# Interface Mutations in a Minibinder for a Bifidobacterium DUF4435 Domain-Containing Protein

The target was a DUF4435 domain-containing protein from Bifidobacterium, and the binder was a 63-residue minibinder.

Target sequence: MDSQAIYNQPTLVICEGSAESVIFELLLAEGKLIIPKDSLIEDPQTGRLYTRCRKDRDIEERFLSVTYGSSCVNIVRIIDSPNERFHLSSLYQSKARVFTLTTRPEIEILAIIKEGAYRAWTHVNNMKPSEFCKEKLGLRKIRQYAFLRQYWNDADELCRVIEQYRRNHHFQNHERCLAEILVDYSDSCTEQV

Starting design, the first reference: SSEREAIVAIMQEALESNGLGDMDPNDYIDKDVNDSNVLVKEALDFLEEYGDDAFKARVLALV

This is the structural model for those sequences.
């Protein structure tokens, strides 16, 4: 099924952390998402087109108990590693499709790529991307929302970084990443293989 | 609990300092947990993203 056709349905975006929310905000503001803005479900608590609410029960109460003029809702979870269980109750399983987009081992790998330090990071045995950012790149506030709002300021660069992540990453079975929701401004929707 | 209320108030201040006063601190902690150690851990994790050492110290002082 065409990804654009899927995202014409109402779509809830869940951002696990501050980095994910900053990245999503920039991509949304600069028109980089394949998800139409009109398809995005607003969080009624904040008015934002994404939510930091991550508990499956709370998602059901806040978002799935309401009708959006469609029989099915997309849930796009943007997380840095698949640690937390997310299980909809049987009442809602037929109402929603869940898409989990991961960035491994941590979302901070994107900052390492942006800084041109990916090869250096691969040579430092067993150091987490966040530790590398803090200790080797001097990015002490790499997890802070306010810092990240300034750090990620170029949407074209961010798209290139996400694509470089996709090219470098060794995907596991059923693993999906952020590149999947980008409007492909250089590679259109055509499969090259 | 009164500890939960105090922690939520500190988290709210941190959100406001980031211009995020519209966010709900209760989205970041389990509504059914009253164990002080669990609440403190969740609050400290939250403050890694929205707080600083001063906010963390205030949370640690509640226990």
């Amino acid at each position: 099924m065409d990804s654009q056709a899927i995202y014409n349905q109402p779509t809830l975006v869940i951002c696990e952390g501050s980095a994910e929310s900053v990245i999503f905000e920039l991509l949304l503001a600069e028109g980089k998402l394949i998800i139409p803005k009109d398809s995005l479900i607003e969080d009624p608590q904040t008015g934002r087109l994404y939510t930091r609410c991550r508990k499956d029960r709370d998602i059901e109460e806040r978002f799935l108990s309401v009708t959006y003029g469609s029989s099915c809702v997309n849930i796009v979870r943007i997380i840095d590693s698949p640690n937390e269980r997310f299980h909809l109750s049987s009442l809602y399983q037929s109402k929603a499709r869940v898409f989990t987009l991961t960035t491994r081992p941590e979302i901070e790998i994107l900052a390492i790529i942006k800084e041109g330090a990916y090869r250096a990071w691969t040579h430092v045995n067993n150091m987490k991307p966040s530790e590398f950012c803090k200790e080797k790149l001097g990015l002490r506030k790499i997890r802070q929302y306010a810092f990240l709002r300034q750090y990620w300021n170029d949407a074209d660069e961010l798209c290139r970084v996400i694509e470089q992540y996709r090219r470098n990453h060794h995907f596991q079975n059923h693993e999906r990443c952020l590149a999947e929701i980008l409007v492909d401004y250089s590679d259109s929707c055509t499969e090259q293989v | 609990s009164s500890e939960r209320e105090a922690i939520v108030a500190i988290m709210q201040e941190a959100l406001e300092s980031n211009g995020l006063g519209d966010m709900d601190p209760n989205d970041y902690i389990d509504k059914d947990v009253n164990d002080s150690n669990v609440l403190v851990k969740e609050a400290l994790d939250f403050l890694e993203e929205y707080g600083d050492d001063a906010f963390k110290a205030r949370v640690l002082a509640l226990v």

Nothing here was measured in a laboratory: the structures were computed, and each effect was called from a structure prediction model's own assessment of the interface.

Mutant 1. Asp22Glu + Gly51Lys altered two loop positions of the binder. In the reference, Asp22 formed a salt bridge with target Arg48, while the backbone of Gly51 hydrogen-bonded to target Gln144. The pair was predicted to be strongly deleterious, and the starting design stayed the reference. The model no longer placed the binder reliably, so there were no new contacts to read. Glutamate keeps the negative charge but is longer, and lysine brings bulk and positive charge to a glycine site near target arginines. Either change could have done the harm, and the pair cannot say which.

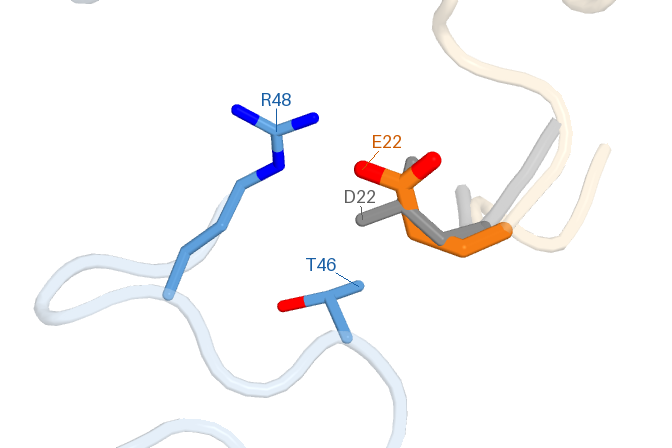
Close-up of Asp22Glu, laid onto the earlier design's pose, with the old side chain in gray, the new one in orange and target residues Thr46 and Arg48 in blue. In every panel, a dashed line is a polar contact in that particular model; some don't hold up in repeat predictions, and the text doesn't count them.

Mutant 2. Tyr28Glu replaced a loop tyrosine that lay against target Arg52 and also hydrogen-bonded to it. This single mutation ranked far worse than the reference, which was kept. No dependable arrangement of the complex came out of the prediction. A negative charge might have been expected to suit an arginine, so the result suggests that the aromatic surface of Tyr28 mattered more here than charge.

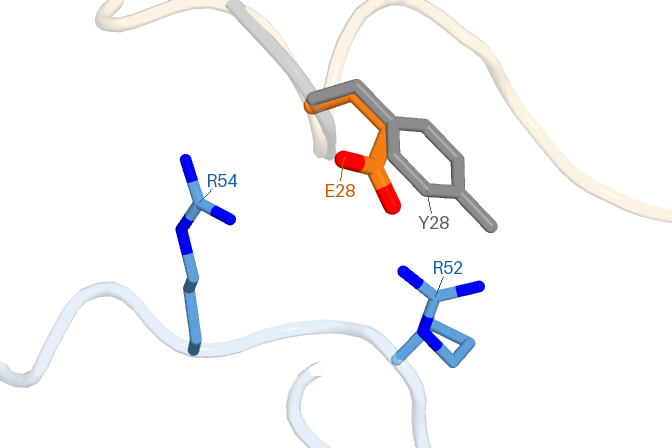
Close-up of Tyr28Glu, laid onto the earlier design's pose, with target residues Arg52 and Arg54.

Mutant 3. Tyr28Phe changed the same loop residue, this time removing only the hydroxyl group from the ring that contacted target Arg52. The mutation was predicted to be beneficial, and Phe28 was carried forward in the new reference. The ring still rested on Arg52, now without the hydrogen bond. Elsewhere, binder Met23 lost its contact with target Thr46, and binder Glu49 lost its salt bridge with target Arg143. A likely reason for the gain is that a purely nonpolar ring suited this spot better than one carrying a polar group.

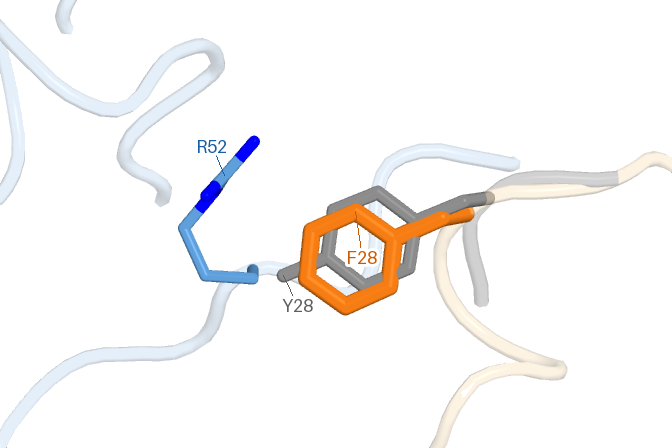
Close-up of Tyr28Phe, with target residue Arg52.

Mutant 4. Phe28Leu kept position 28 nonpolar but exchanged the aromatic ring, which lay on target Arg52, for a smaller branched chain. It ranked worse than the reference, and Phe28 was retained. Leu28 still touched Arg52, but binder Met23 lost its contacts with target Arg48 and Tyr50. Leucine is smaller and has no flat ring to set against the arginine, which probably made it the poorer partner.

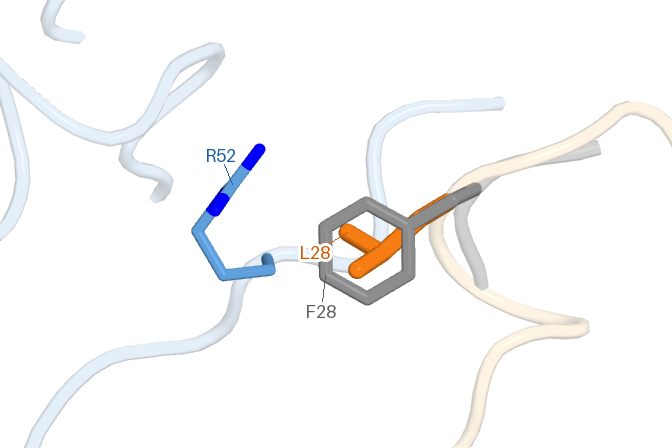
Close-up of Phe28Leu, with target residue Arg52.

Mutant 5. Phe28Asp + Glu49Gln combined the loop position facing target Arg52 with a position on the binder's second helix. The side chain of Glu49 hydrogen-bonded to the backbone of target Ser18 and formed a salt bridge with Arg52; its backbone paired with that of target Tyr145. Together the mutations were predicted to destabilize the complex severely, so neither was kept. The computed pose was too uncertain to interpret. Losing the ring at 28 and losing the charge at 49 are both plausible causes, but they were not separated.

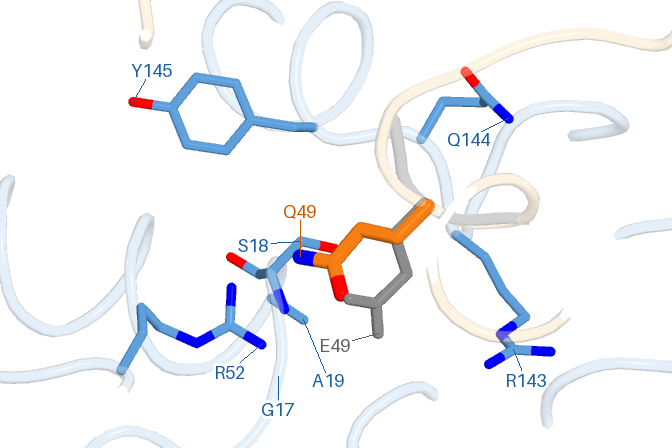
Close-up of Glu49Gln, laid onto the earlier design's pose, with target residues including Ser18, Arg52, Arg143 and Tyr145.

Mutant 6. Tyr50Arg replaced a tyrosine in the second helix that sat against target Ser18 and Tyr145 and hydrogen-bonded to target Arg52. The prediction was strongly harmful, and Tyr50 stayed in the reference. The model offered no trustworthy set of replacement contacts. Arginine gives up the aromatic ring and puts a positive charge near Arg52, where like charges would be expected to repel.

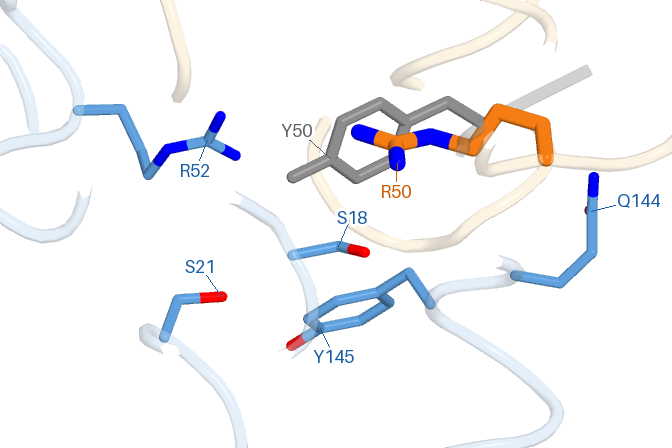
Close-up of Tyr50Arg, laid onto the earlier design's pose, with target residues including Ser18, Arg52 and Tyr145.

Mutant 7. Gly19Arg + Glu49Tyr joined a loop glycine, which came only marginally near target Arg48, with the helix residue Glu49, which bonded to Ser18, Arg52 and Tyr145 of the target. This mutant ranked far worse, leaving the reference as it was. Its binding pose could not be assigned with confidence. Arginine would bring positive charge toward Arg48, and tyrosine would remove the negative charge facing Arg52; the trial does not show how much each contributed.

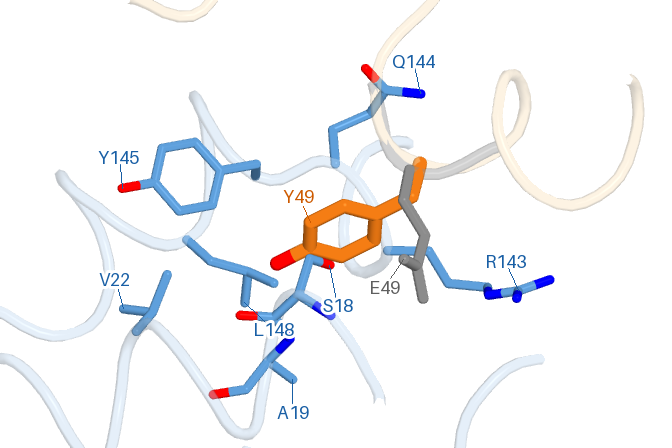
Close-up of Glu49Tyr, laid onto the earlier design's pose, with target residues including Ser18, Arg143 and Tyr145.

Mutant 8. Leu47Lys + Glu49Gln changed two residues of the second helix. Leu47 had only a slight contact with target Gln144, whereas Glu49 made the Ser18, Arg52 and Tyr145 interactions already described. The combination was predicted to be highly deleterious, and both original residues were kept. Once more the complex was not modelled firmly enough to list contacts. Glutamine is close to glutamate in size but uncharged, so the lost charge may have mattered, although Leu47Lys could also be responsible.

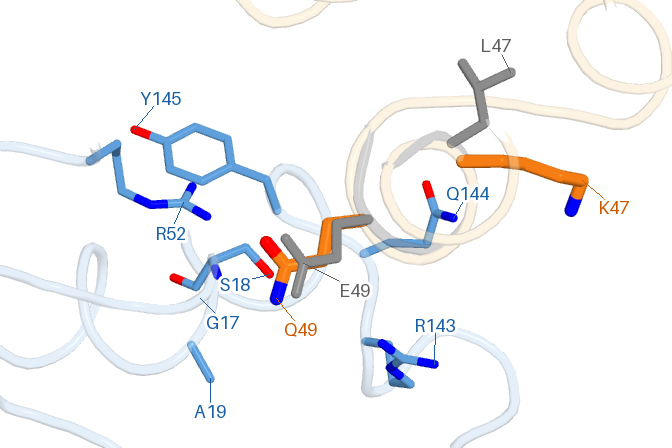
Close-up of Glu49Gln and Leu47Lys, laid onto the earlier design's pose, with target residues including Ser18, Arg52, Gln144 and Tyr145.

Mutant 9. Glu48Phe altered a second-helix residue whose listed contact was a hydrogen bond from its backbone, not its side chain, to target Gln144. The mutation ranked worse, so Glu48 remained. Phe48 lay against target Arg143, but the backbone hydrogen bonds to Gln144 from positions 48 and 51 were both gone. The new aromatic contact apparently did not make up for them.

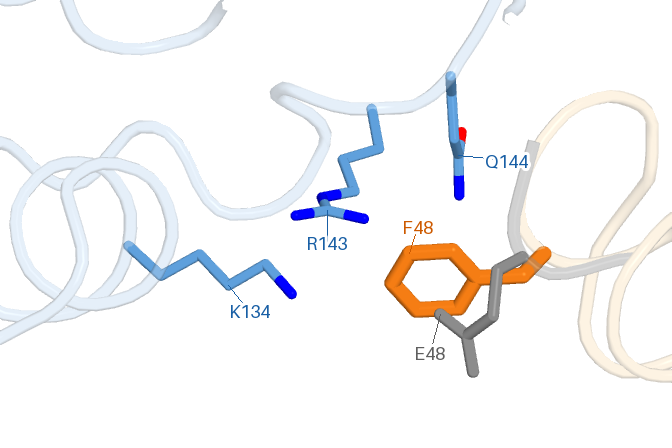
Close-up of Glu48Phe, with target residues Lys134, Arg143 and Gln144.

Mutant 10. Glu48Tyr placed a ring with a hydroxyl group at the same position, where the backbone of Glu48 bonded to target Gln144. It too was predicted to destabilize the complex, and the reference did not change. Tyr48 reached target Arg143 and hydrogen-bonded to target Lys134, yet the backbone bonds from positions 48 and 51 to Gln144 were again absent. As with phenylalanine, the bulky ring may have disturbed this backbone pairing at a cost its own contacts did not repay.

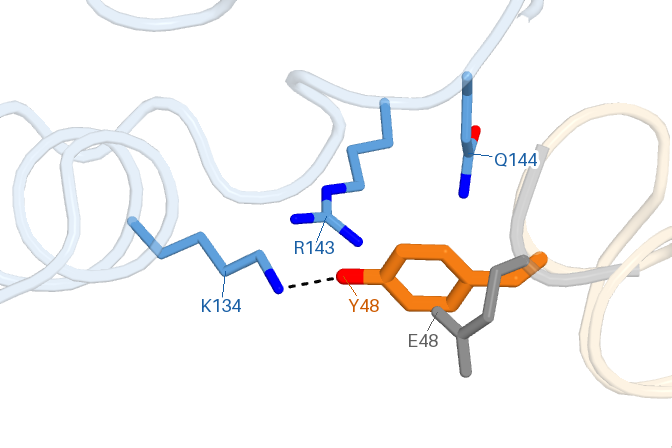
Close-up of Glu48Tyr, with target residues Lys134, Arg143 and Gln144.

Mutant 11. Asp30Gln + Lys31His changed two neighboring loop residues. Asp30 rested on target Lys55, and Lys31 formed salt bridges with target Asp58 and Glu61. The pair was predicted to be helpful, and both mutations entered the new reference. Gln30 now lay against target Arg54, His31 had no lasting contact with the target, and the backbone of binder Ile29 gained a hydrogen bond to Lys55. That added bond may have helped, but the contacts do not fully explain a gain that came with the loss of two salt bridges, and neither mutation can be credited alone.

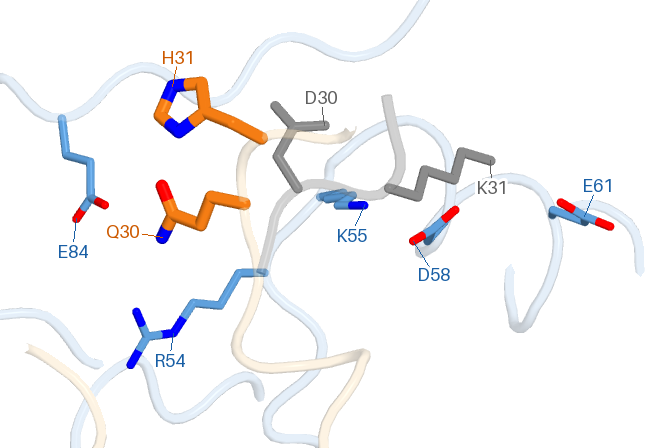
Close-up of Asp30Gln and Lys31His, with target residues Arg54, Lys55, Asp58, Glu61 and Glu84.

Mutant 12. Leu20Met + Glu48Asn paired a loop leucine that lay on target Tyr145 with the helix residue whose backbone bonded to Gln144. The result ranked far worse than the reference, and neither mutation was adopted. The prediction did not settle on a reliable pose. Methionine is also nonpolar, so loss of polarity match does not account for the result, and the contacts do not identify which change was at fault.

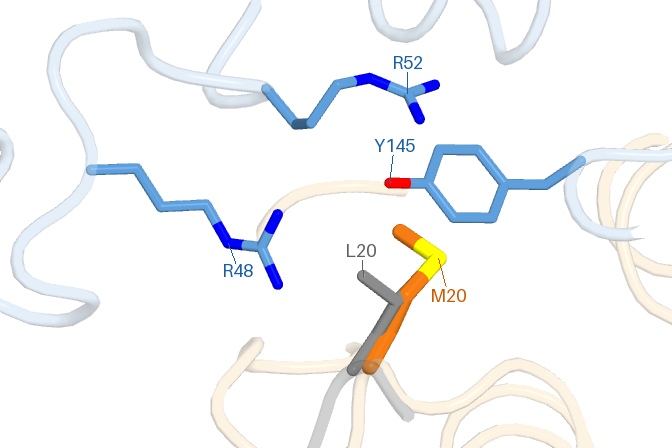
Close-up of Leu20Met, with target residues Arg48, Arg52 and Tyr145.

Mutant 13. Leu20Phe tested the leucine position by itself, setting a larger aromatic side chain where Leu20 met target Tyr145. This was predicted to be severely harmful, and Leu20 was retained. No well-defined interface remained to examine. Since phenylalanine is nonpolar too, its greater size is the likelier problem.

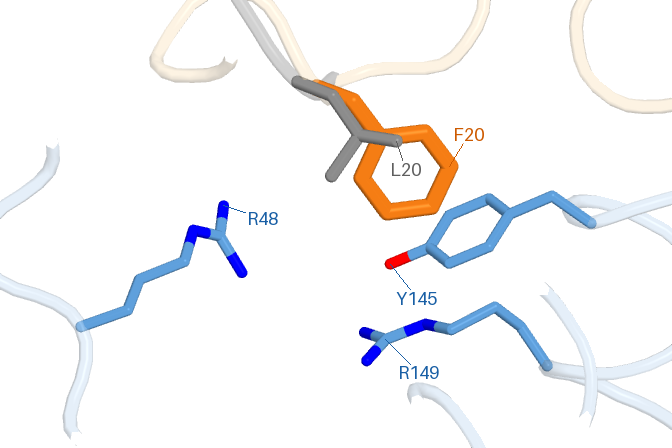
Close-up of Leu20Phe, laid onto the earlier design's pose, with target residues Arg48, Tyr145 and Arg149.

Mutant 14. Leu47Tyr changed the second-helix residue that made only slight contact with target Gln144. The mutation ranked worse, and the reference stood. The backbone of Tyr47 was modelled with a hydrogen bond to Gln144, which would ordinarily look favorable, so the listed contacts do not explain the decline.

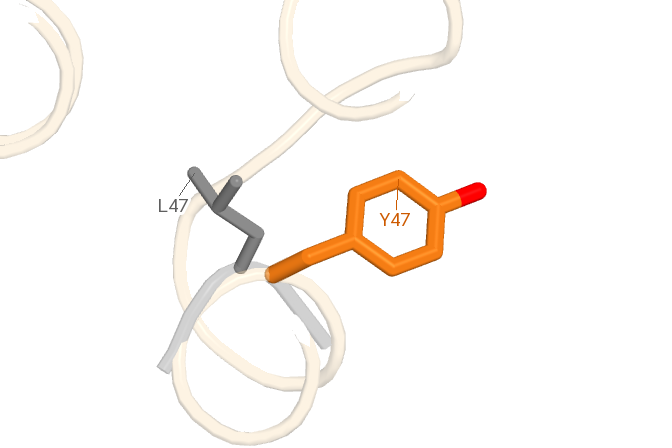
Close-up of Leu47Tyr, with no target residue close enough to be drawn.

Mutant 15. Asn18Phe + Asp27Glu combined the end of the first helix with a loop position. Asn18 lay against target Tyr145; Asp27 touched target Cys53 and formed a salt bridge with target Arg62, though target Asp43, of like charge, was close by. The pair was predicted to be strongly deleterious and was not carried forward. The modelled complex gave no secure contacts. Both new side chains are larger than the old ones, so crowding is possible, but its source was not isolated.

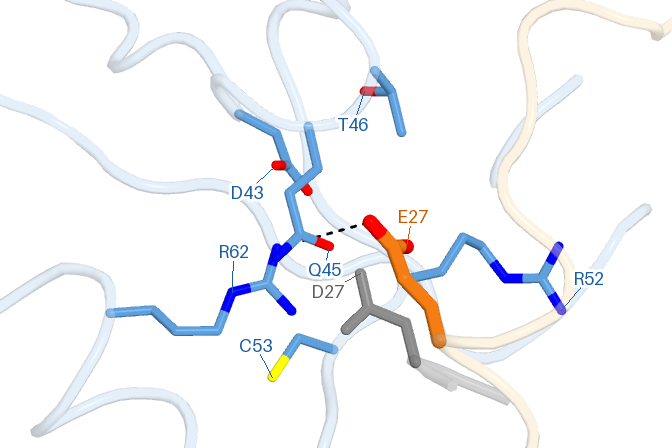
Close-up of Asp27Glu, with target residues including Asp43, Cys53 and Arg62.

The best design overall was therefore mutant 11, which carried Tyr28Phe, Asp30Gln and Lys31His and was predicted to rank far better than the starting design.

Final design: SSEREAIVAIMQEALESNGLGDMDPNDFIQHDVNDSNVLVKEALDFLEEYGDDAFKARVLALV

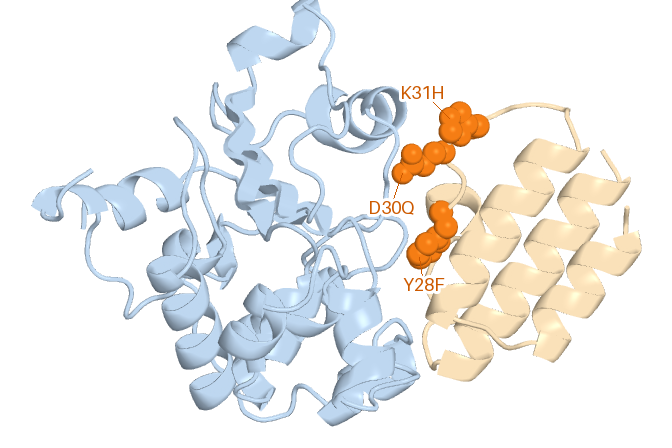
The whole final complex, with the target in pale blue, the binder in pale orange and the side chains that differ from the start as orange spheres.

## What this target wants from a binder

The predictions favor a nonpolar aromatic side chain at position 28, against target Arg52: phenylalanine ranked above both tyrosine and leucine, and glutamate was strongly disfavored. Position 50 also appears to need its tyrosine, which meets Ser18, Tyr145 and Arg52; arginine fared badly there. At position 20, leucine suits the contact with Tyr145, and phenylalanine should be avoided.

Along the second helix, the backbone pairing with Gln144 seems worth protecting. Large aromatic residues at position 48 were unfavorable even when they gained contacts of their own, and tyrosine at 47 was unfavorable for reasons the contacts leave open. Glutamate at 49 is the prudent choice near Ser18 and the target's arginines, but every replacement there was made alongside another mutation, so its importance is likely, not shown.

The same caution covers Asn18, Gly19, Asp22, Asp27 and Gly51, which were changed only in pairs that failed to hold a confident pose. Glutamine at 30 with histidine at 31 is favored as a pair, with no evidence for either alone. Overall, the predictions favor keeping well-fitted nonpolar contacts and backbone hydrogen bonds, and they warn against adding bulk or positive charge near the arginine-rich surface merely to gain one more contact.